Fitting a helical minibinder to nicotinamidase

A protein surface that mixes charged side chains, exposed backbone and nonpolar rings poses a chemical problem: a binder must cover the nonpolar parts without stranding polar groups away from water. The site considered here, on a eukaryotic nicotinamidase, was such a surface, built mostly from loops.

The target sequence was: MSFKPALVIVDVQEDFCPPVGQNGALAVAEGRDIVPAINEFLEYPFTLKVATKDFHPRDHISFASNHSAPDNKPFESTFVIANPHNPEEKQETRLWPDHCVQGTKGSELLPELHVSKVDHVVEKGQDKRVEMYSAFGDPFKSPCVAKSGLAETLRKAGITDVYVVGLAGDYCVKHTAIDAQKEGFKTWVVGDATRAVDPSAMEGVHREYGEVGVTVIGKDDAQLKKVRDQPKRTQEQNAKDTGRAGESVLD

The starting minibinder, 64 residues long, was: MSAREALKELRYALAKFVAEFIREARETGVIDEEEEKKFRSAYMVVNQKLVQIEQRLTELEKKQ

The predicted pose of the binder on its target:
Amino acid sequence: MSFKPALVIVDVQEDFCPPVGQNGALAVAEGRDIVPAINEFLEYPFTLKVATKDFHPRDHISFASNHSAPDNKPFESTFVIANPHNPEEKQETRLWPDHCVQGTKGSELLPELHVSKVDHVVEKGQDKRVEMYSAFGDPFKSPCVAKSGLAETLRKAGITDVYVVGLAGDYCVKHTAIDAQKEGFKTWVVGDATRAVDPSAMEGVHREYGEVGVTVIGKDDAQLKKVRDQPKRTQEQNAKDTGRAGESVLD
Amino acid sequence: MSAREALKELRYALAKFVAEFIREARETGVIDEEEEKKFRSAYMVVNQKLVQIEQRLTELEKKQ
């Protein structure tokens, strides 16, 4: 089986990265500090480079401003979401300040991120009725409500390994990495290139990773250097592999 | 040391303390799962206020 790594850059957006572009948003401390390493990884010969975006309607169920007092305090209050297609299936979620609202600067990827090197952008959290931390889909199972198609995109590209970076290490990064592993991709989280909303939660996050087989590595780990040192496929290499020389003789 | 740098050091020290405290308190049975959830929610509020103050200090330093 050929090694085909993908880079998945989770939610490197203005509303998570104060002080520049702040709209009263969901601050992840030192969030911008991960960008130089991510830009370096974007130069590596990953088979596929994906960026994801939180991209919420203004009336999204996760925004504390959409709930009634006294249980509408950002960061503090929680809410029990019922699956809109199965009211017996419920999940508890934290309420947040308004963030990454569609059509606002807060939802934009950071300008210093080298987006021109990204092959595919996944927007998530668009269904107002559910929380979707994972770039793959919401956590409901009976049935799942919102899926992004990310798993299909990765499979079509023949991806074997997924390298996850971005924001936040204890939420969207965690859920994306766990889902990638459960989808059958060997999943690596580059810890130097993530930051947490709540840094004290990261011991628990790493424990969850161990339970499902997600591996945390540093930016200088041999496993990431394996990607850097991989030979790039060229247009000439692709032509030889497809055997198209016989077709040109026909003309 | 600037006020912003001092606040950042406090925020990191607090995060380390919270992680260590919860681990020990859960292992010894001083707190249960529900008590841990309540403590983490309270800490989240404090942590976010510290982050917001640090951001304001950063903005003030830009104006100098």

Two binder helices faced the site, and each round altered the best design so far. Nothing was measured: the structures were predicted, and every effect on binding was judged from a model's assessment of the interface.

Round 1 changed arginine 11 to leucine, arginine 40 to phenylalanine and glutamate 59 to lysine. The old residues had, respectively, formed a salt bridge with target Glu30, hydrogen bonded to target Ser200 and rested against target Pro19. Predicted affinity fell sharply, and the binder could not be placed reliably. Lost polar contacts may have contributed, but no single change could be blamed.

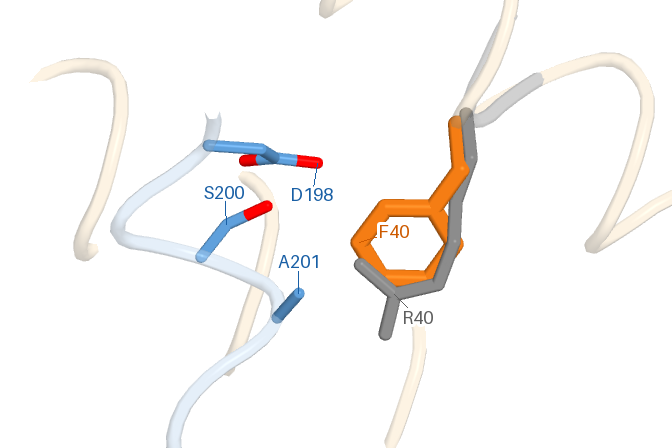
Arginine 40 to phenylalanine is overlaid on the earlier pose, with the old side chain gray, the new one orange and target Asp198, Ser200 and Ala201 blue. Throughout, dashed lines are the polar contacts of just the one model drawn; a bond that most other predictions lack is treated as absent in the text.

Round 2 changed glutamine 48, which lay against target Phe75, to glutamate. The variant ranked far worse and had no dependable binding pose. Since the two side chains are nearly the same shape, the likely cost was a negative charge in a sheltered spot, or the loss of the amide's hydrogen bond donor.

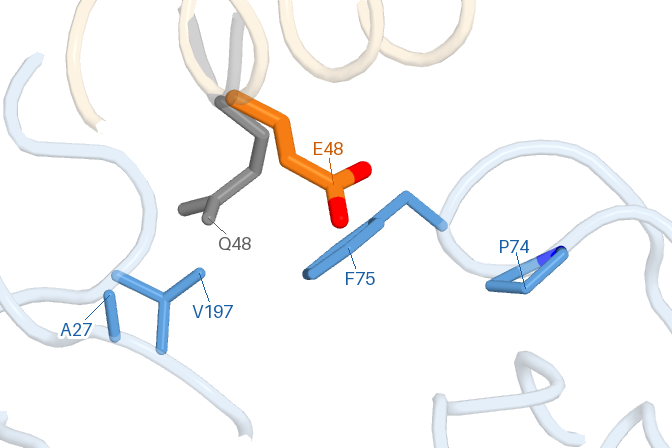
Glutamine 48 to glutamate is overlaid on the earlier pose beside target Ala27, Pro74, Phe75 and Val197.

Round 3 changed lysine 37, which only grazed target Glu92, to serine. This scored above the starting design and was carried forward. The serine made no lasting contact, although binder Tyr12 now met target Pro199. Removing a long, charged side chain that did little may have helped the binder settle.

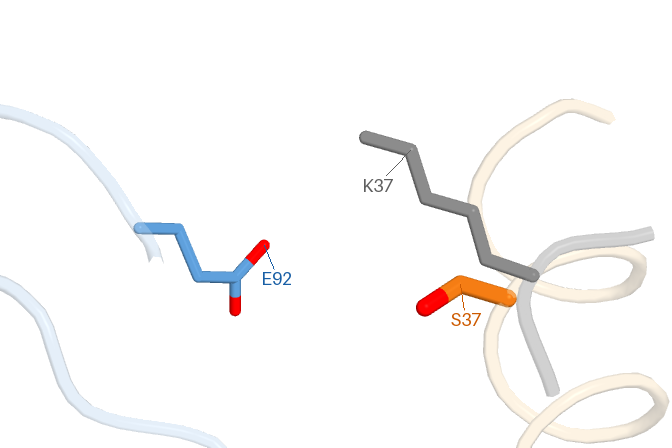
Lysine 37 to serine is shown with target Glu92.

Round 4 changed arginine 11 to phenylalanine, valine 45 to phenylalanine and glutamate 59 to isoleucine. The arginine had paired with target Glu30, the valine had leaned on target Glu76, and the glutamate had brushed target Pro19. The combination was computed to be strongly unfavorable. Binder Phe11 reached target Ala29 and Pro199, binder Phe45 stayed against target Glu76, and the isoleucine found no partner. The rings may have been too bulky for these partly charged surroundings.

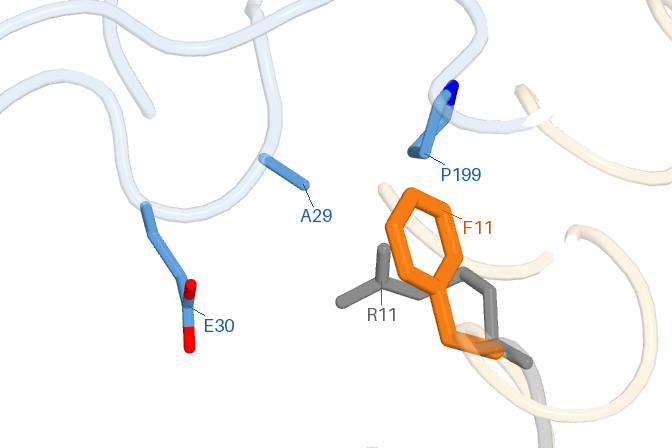
Arginine 11 to phenylalanine is shown with target Ala29, Glu30 and Pro199.

Round 5 changed alanine 19 to asparagine, arginine 40 to histidine and glutamine 55 to tryptophan. The alanine had touched target Ser200, and the glutamine target Pro18 and Pro19. The arginine had made a salt bridge to target Asp198 and a hydrogen bond to target Ser200. Predicted affinity decreased greatly, and no convincing pose emerged. Histidine, shorter and usually neutral, probably replaced arginine poorly, though either other change could have been responsible.

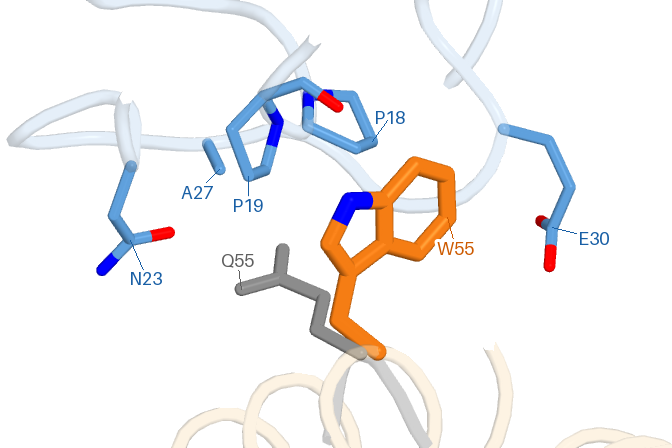
Glutamine 55 to tryptophan is overlaid on the earlier pose near target Pro18, Pro19 and Asn23.

Round 6 changed leucine 10 to phenylalanine, phenylalanine 17 to alanine and serine 41 to glycine. Only the serine had consistently engaged the target, lying against its Glu76 and hydrogen bonding to that residue's backbone and to target Arg94. Predicted affinity rose, and all three changes were kept. Binder Gly41 just skimmed target Phe75, Glu76 and Arg94, while the other two new residues made no regular contact. Binder Ser37 now hydrogen bonded to target Arg94, and binder Arg40 reached target Ala201. Glycine may have allowed a closer fit, but its effect was not isolated.

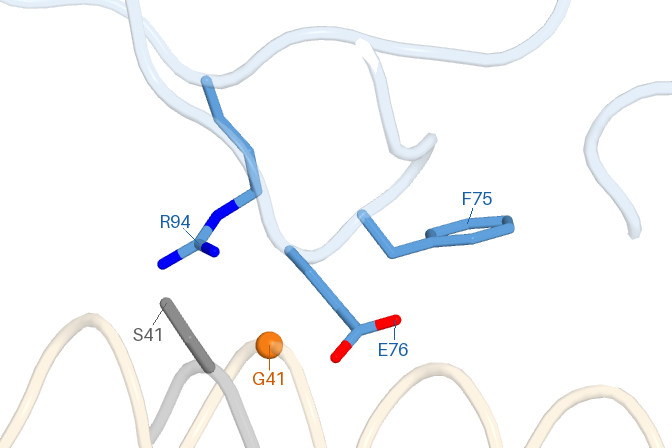
Serine 41 to glycine is shown with target Phe75, Glu76 and Arg94.

Round 7 changed asparagine 47, in light contact with target Val197 and Pro199, to tyrosine. It scored far below the best design so far. The ring lay on target Pro199, but the binder shifted and its Met44 lost contact with target Tyr171. The extra bulk seemed to disturb neighboring packing.

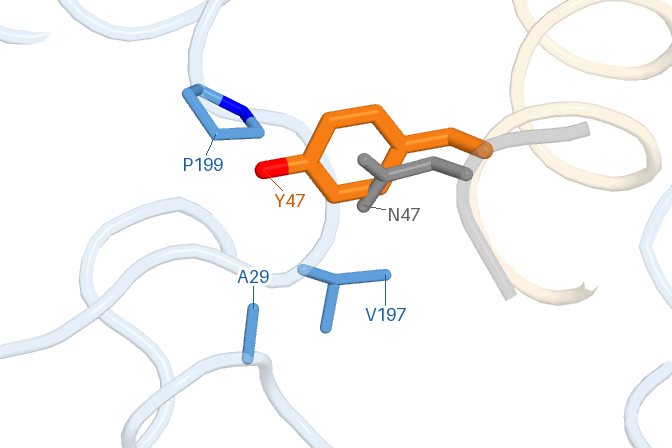
Asparagine 47 to tyrosine is shown with target Ala29, Val197 and Pro199.

Round 8 changed valine 51, which sat against target Ala29, to leucine. Predicted affinity was essentially unchanged, and valine was retained. Leucine kept the same contact, while binder Lys8 lost its salt bridge and binder Tyr12 its packing with target Glu30. The position apparently tolerated a slightly larger aliphatic group without profiting from it.

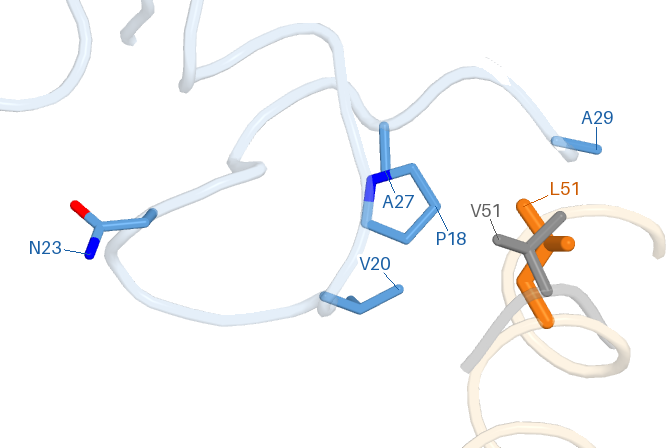
Valine 51 to leucine is shown near target Pro18, Ala27 and Ala29.

Round 9 changed methionine 44 to tyrosine. The methionine had nestled among target Phe75, Arg94, Trp96, Tyr171, Val197 and Asp198. The variant ranked far worse, with no reliable placement on the target. A flexible methionine can bend to fit an irregular pocket, which a rigid ring with a polar tip probably could not.

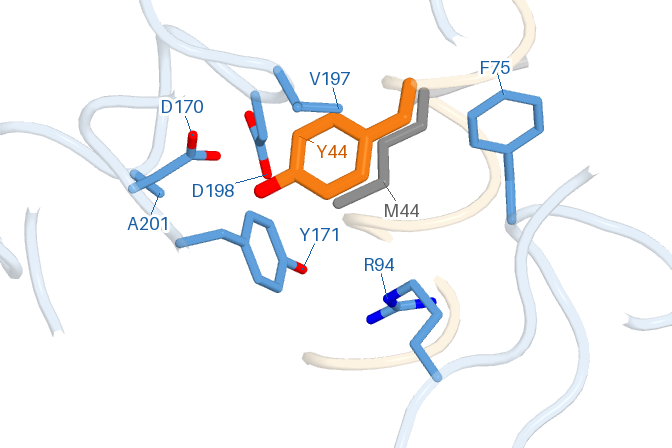
Methionine 44 to tyrosine is overlaid on the earlier pose among target Phe75, Arg94, Tyr171, Val197 and Asp198.

Round 10 changed glycine 41 to leucine, glutamine 55 to tyrosine and glutamate 59 to lysine. The glycine had skimmed target Phe75, Glu76 and Arg94, while the glutamine and glutamate had hydrogen bonded to the target backbone at Pro19 and Gly21, respectively. Predicted affinity fell. The binder adopted a different pose, with the leucine grazing target Lys147, the tyrosine on target Val115 and Val121, and the lysine on target Ser116. Crowding or lost hydrogen bonds could have displaced it.

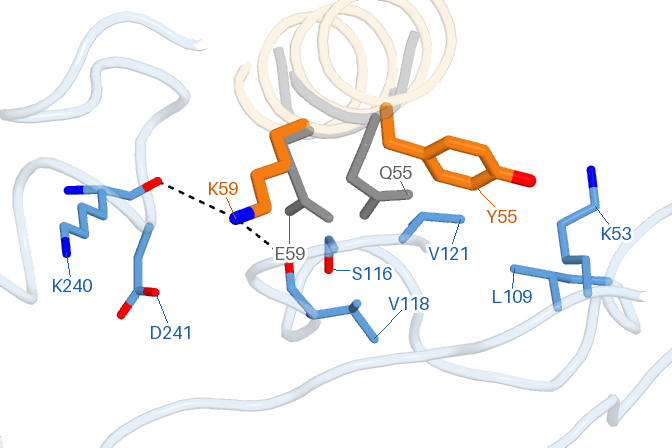
Glutamine 55 to tyrosine and glutamate 59 to lysine are shown near target Ser116, Val118 and Val121, with the old binder overlaid on the new pose.

Round 11 changed alanine 19, which rested on target Ser200, to proline. This was computed to be highly unfavorable, and the pose became uncertain. Proline lacks the backbone amide hydrogen that a helix needs, so it probably distorted the binder's first helix.

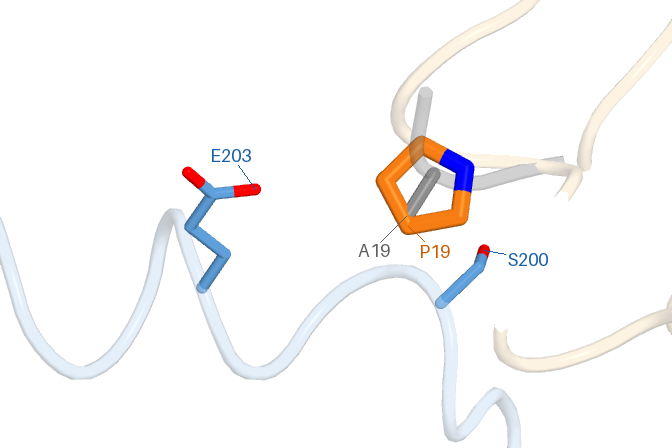
Alanine 19 to proline is shown with target Ser200 and Glu203.

Round 12 changed lysine 49, which had no persistent target contact, to glutamate. Predicted affinity decreased steeply. The glutamate also stayed clear of the target, yet the pose shifted: binder Arg11 lost its salt bridge and binder Tyr12 its packing with target Glu30, and binder Ser37 lost a hydrogen bond to target Arg94. Contacts at the changed position did not explain this.

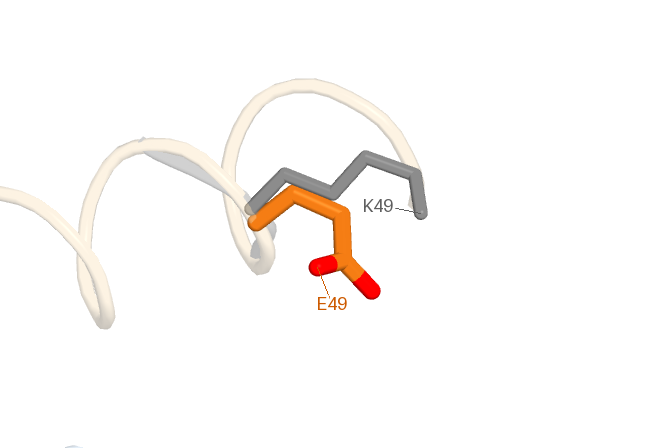
Lysine 49 to glutamate is shown with the old binder overlaid on the new pose and no target residue near enough to draw.

Round 13 changed alanine 19, still against target Ser200, to glycine. The design scored far below the best so far and lacked a well-defined pose. Glycine removes the contacting methyl group and loosens the backbone. Like asparagine and proline, it favors helices less than alanine does, suggesting that this position needed a small helix former.

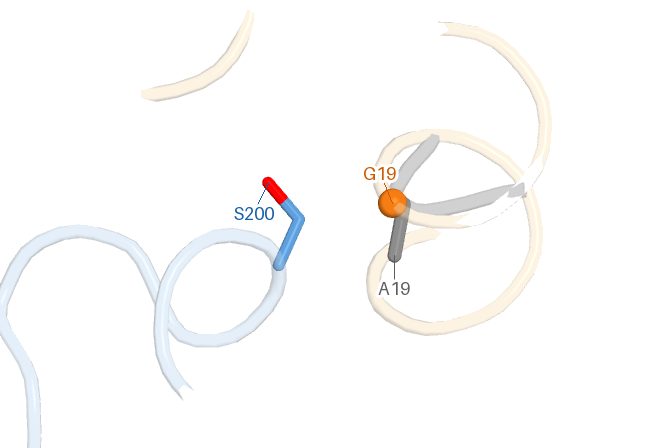
Alanine 19 to glycine is overlaid on the earlier pose beside target Ser200.

Round 14 changed glutamine 48 to leucine. By then the glutamine both touched target Phe75 and hydrogen bonded to the backbone of target Ala27. Predicted affinity fell greatly, leaving no trustworthy pose. Neither leucine nor the earlier charged glutamate can donate a side-chain hydrogen bond, so the missing donor was the simplest explanation for both results.

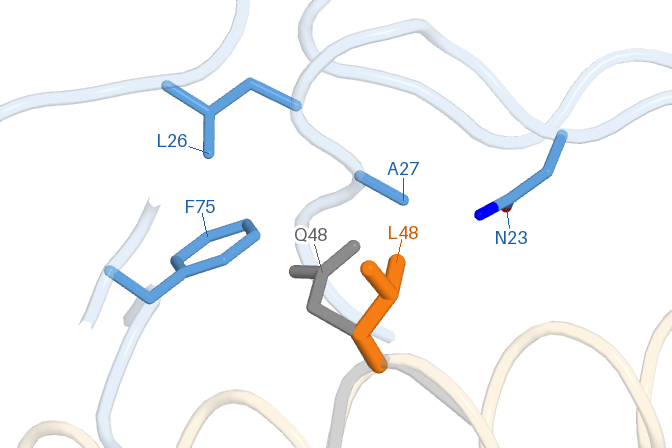
Glutamine 48 to leucine is overlaid on the earlier pose beside target Asn23, Leu26, Ala27 and Phe75.

Round 15 changed arginine 23 to histidine, tyrosine 43 to lysine and glutamine 52 to histidine. The arginine had formed a salt bridge with target Glu203, while the tyrosine had touched target Asp198 and the glutamine target Asn23. The variant ranked worse. Binder Lys43 formed a salt bridge with target Asp198 and binder His52 met target Val20, but binder His23 had no partner. Elsewhere, binder Arg11 gained target Ala29, while binder Tyr12 and Ala15 lost target Glu30 and Pro199, respectively. The new ion pair apparently did not repay the losses.

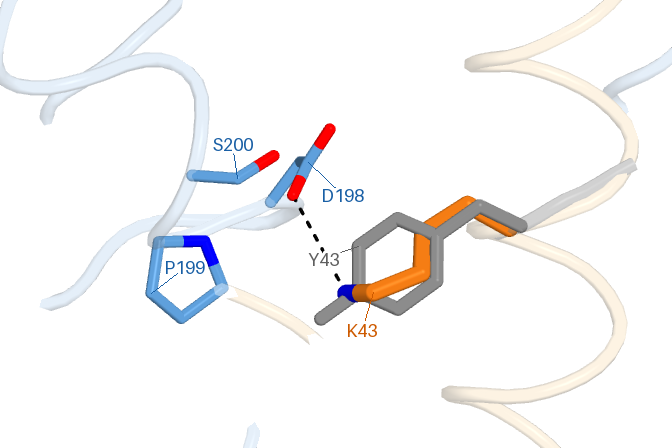
Tyrosine 43 to lysine is shown with target Asp198, Pro199 and Ser200.

Round 16 changed arginine 23 to tyrosine, glutamine 55 to isoleucine and glutamate 59 to isoleucine. The old residues had supplied the salt bridge to target Glu203 and hydrogen bonds to the target backbone at Pro19 and Gly21. The set was computed to be very unfavorable. The binder shifted, and none of the replacements held a contact. Removing polar links from both helices at once was a plausible cause.

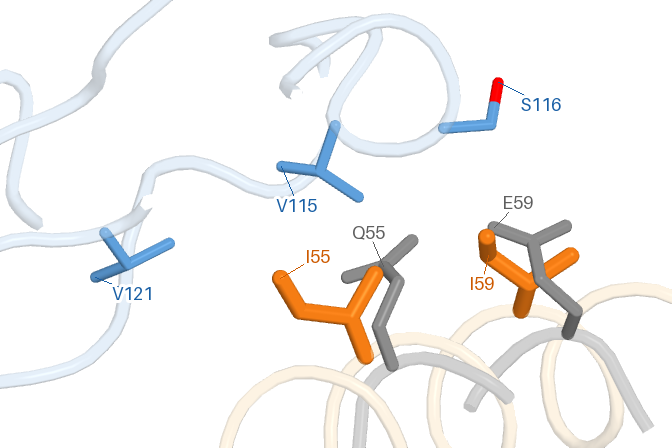
Glutamine 55 to isoleucine and glutamate 59 to isoleucine are shown with target Val115, Ser116 and Val121, with the old binder overlaid on the new pose.

Round 17 changed arginine 11, still in a salt bridge with target Glu30, to alanine. Predicted affinity increased, and the change was kept. Alanine made no stable contact, and binder Lys8 and Tyr12 also released target Glu30, so the contacts did not explain the gain. Exposed salt bridges often contribute little, and alanine may have steadied the helix without adding bulk. Leucine and phenylalanine had been tried here only alongside other changes, so their own effects remained unknown.

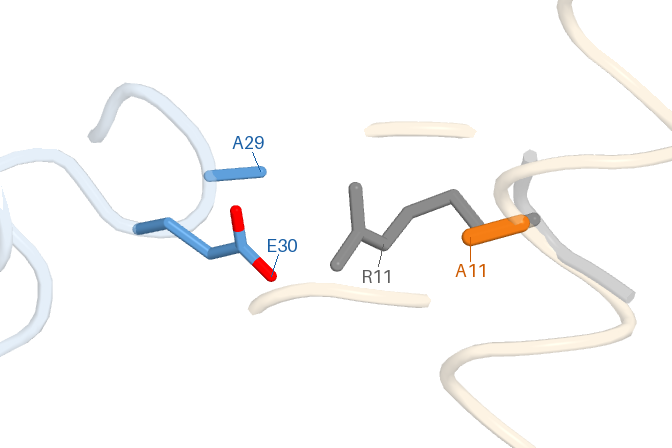
Arginine 11 to alanine is shown with target Ala29 and Glu30.

The best design overall ranked far better than the start. It combined leucine 10 to phenylalanine, arginine 11 to alanine, phenylalanine 17 to alanine, lysine 37 to serine and serine 41 to glycine, and its interface was predicted with confidence.

Its sequence was: MSAREALKEFAYALAKAVAEFIREARETGVIDEEEESKFRGAYMVVNQKLVQIEQRLTELEKKQ

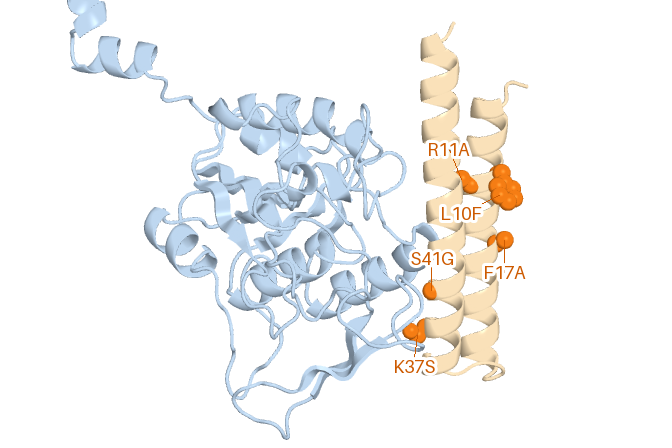
The whole final complex is shown with the target pale blue, the binder pale orange and the side chains that differ from the start as orange spheres.

The predictions favored an interface centered on the binder's second helix, with flexible Met44 in the target's partly aromatic pocket and the amide of binder Gln48 between target Phe75 and the Ala27 backbone. Around these, binder Ser37 bonded to target Arg94, binder Asn47 to the backbone of target Val197, and binder Arg40 and Arg23 to the target's acidic Asp198 and Glu203, although neither arginine was tested alone. Binder Val18, Tyr43, Val45, Val51 and Gln55 supplied further packing. Small residues suited binder positions 11, 19 and 37, and possibly 41, while pairing with target Glu30 was dispensable. The predictions disfavored tyrosine at binder position 44 or 47, loss of the amide at 48, poor helix formers at 19 and charge reversal at 49, even though that side chain had no steady contact with the target.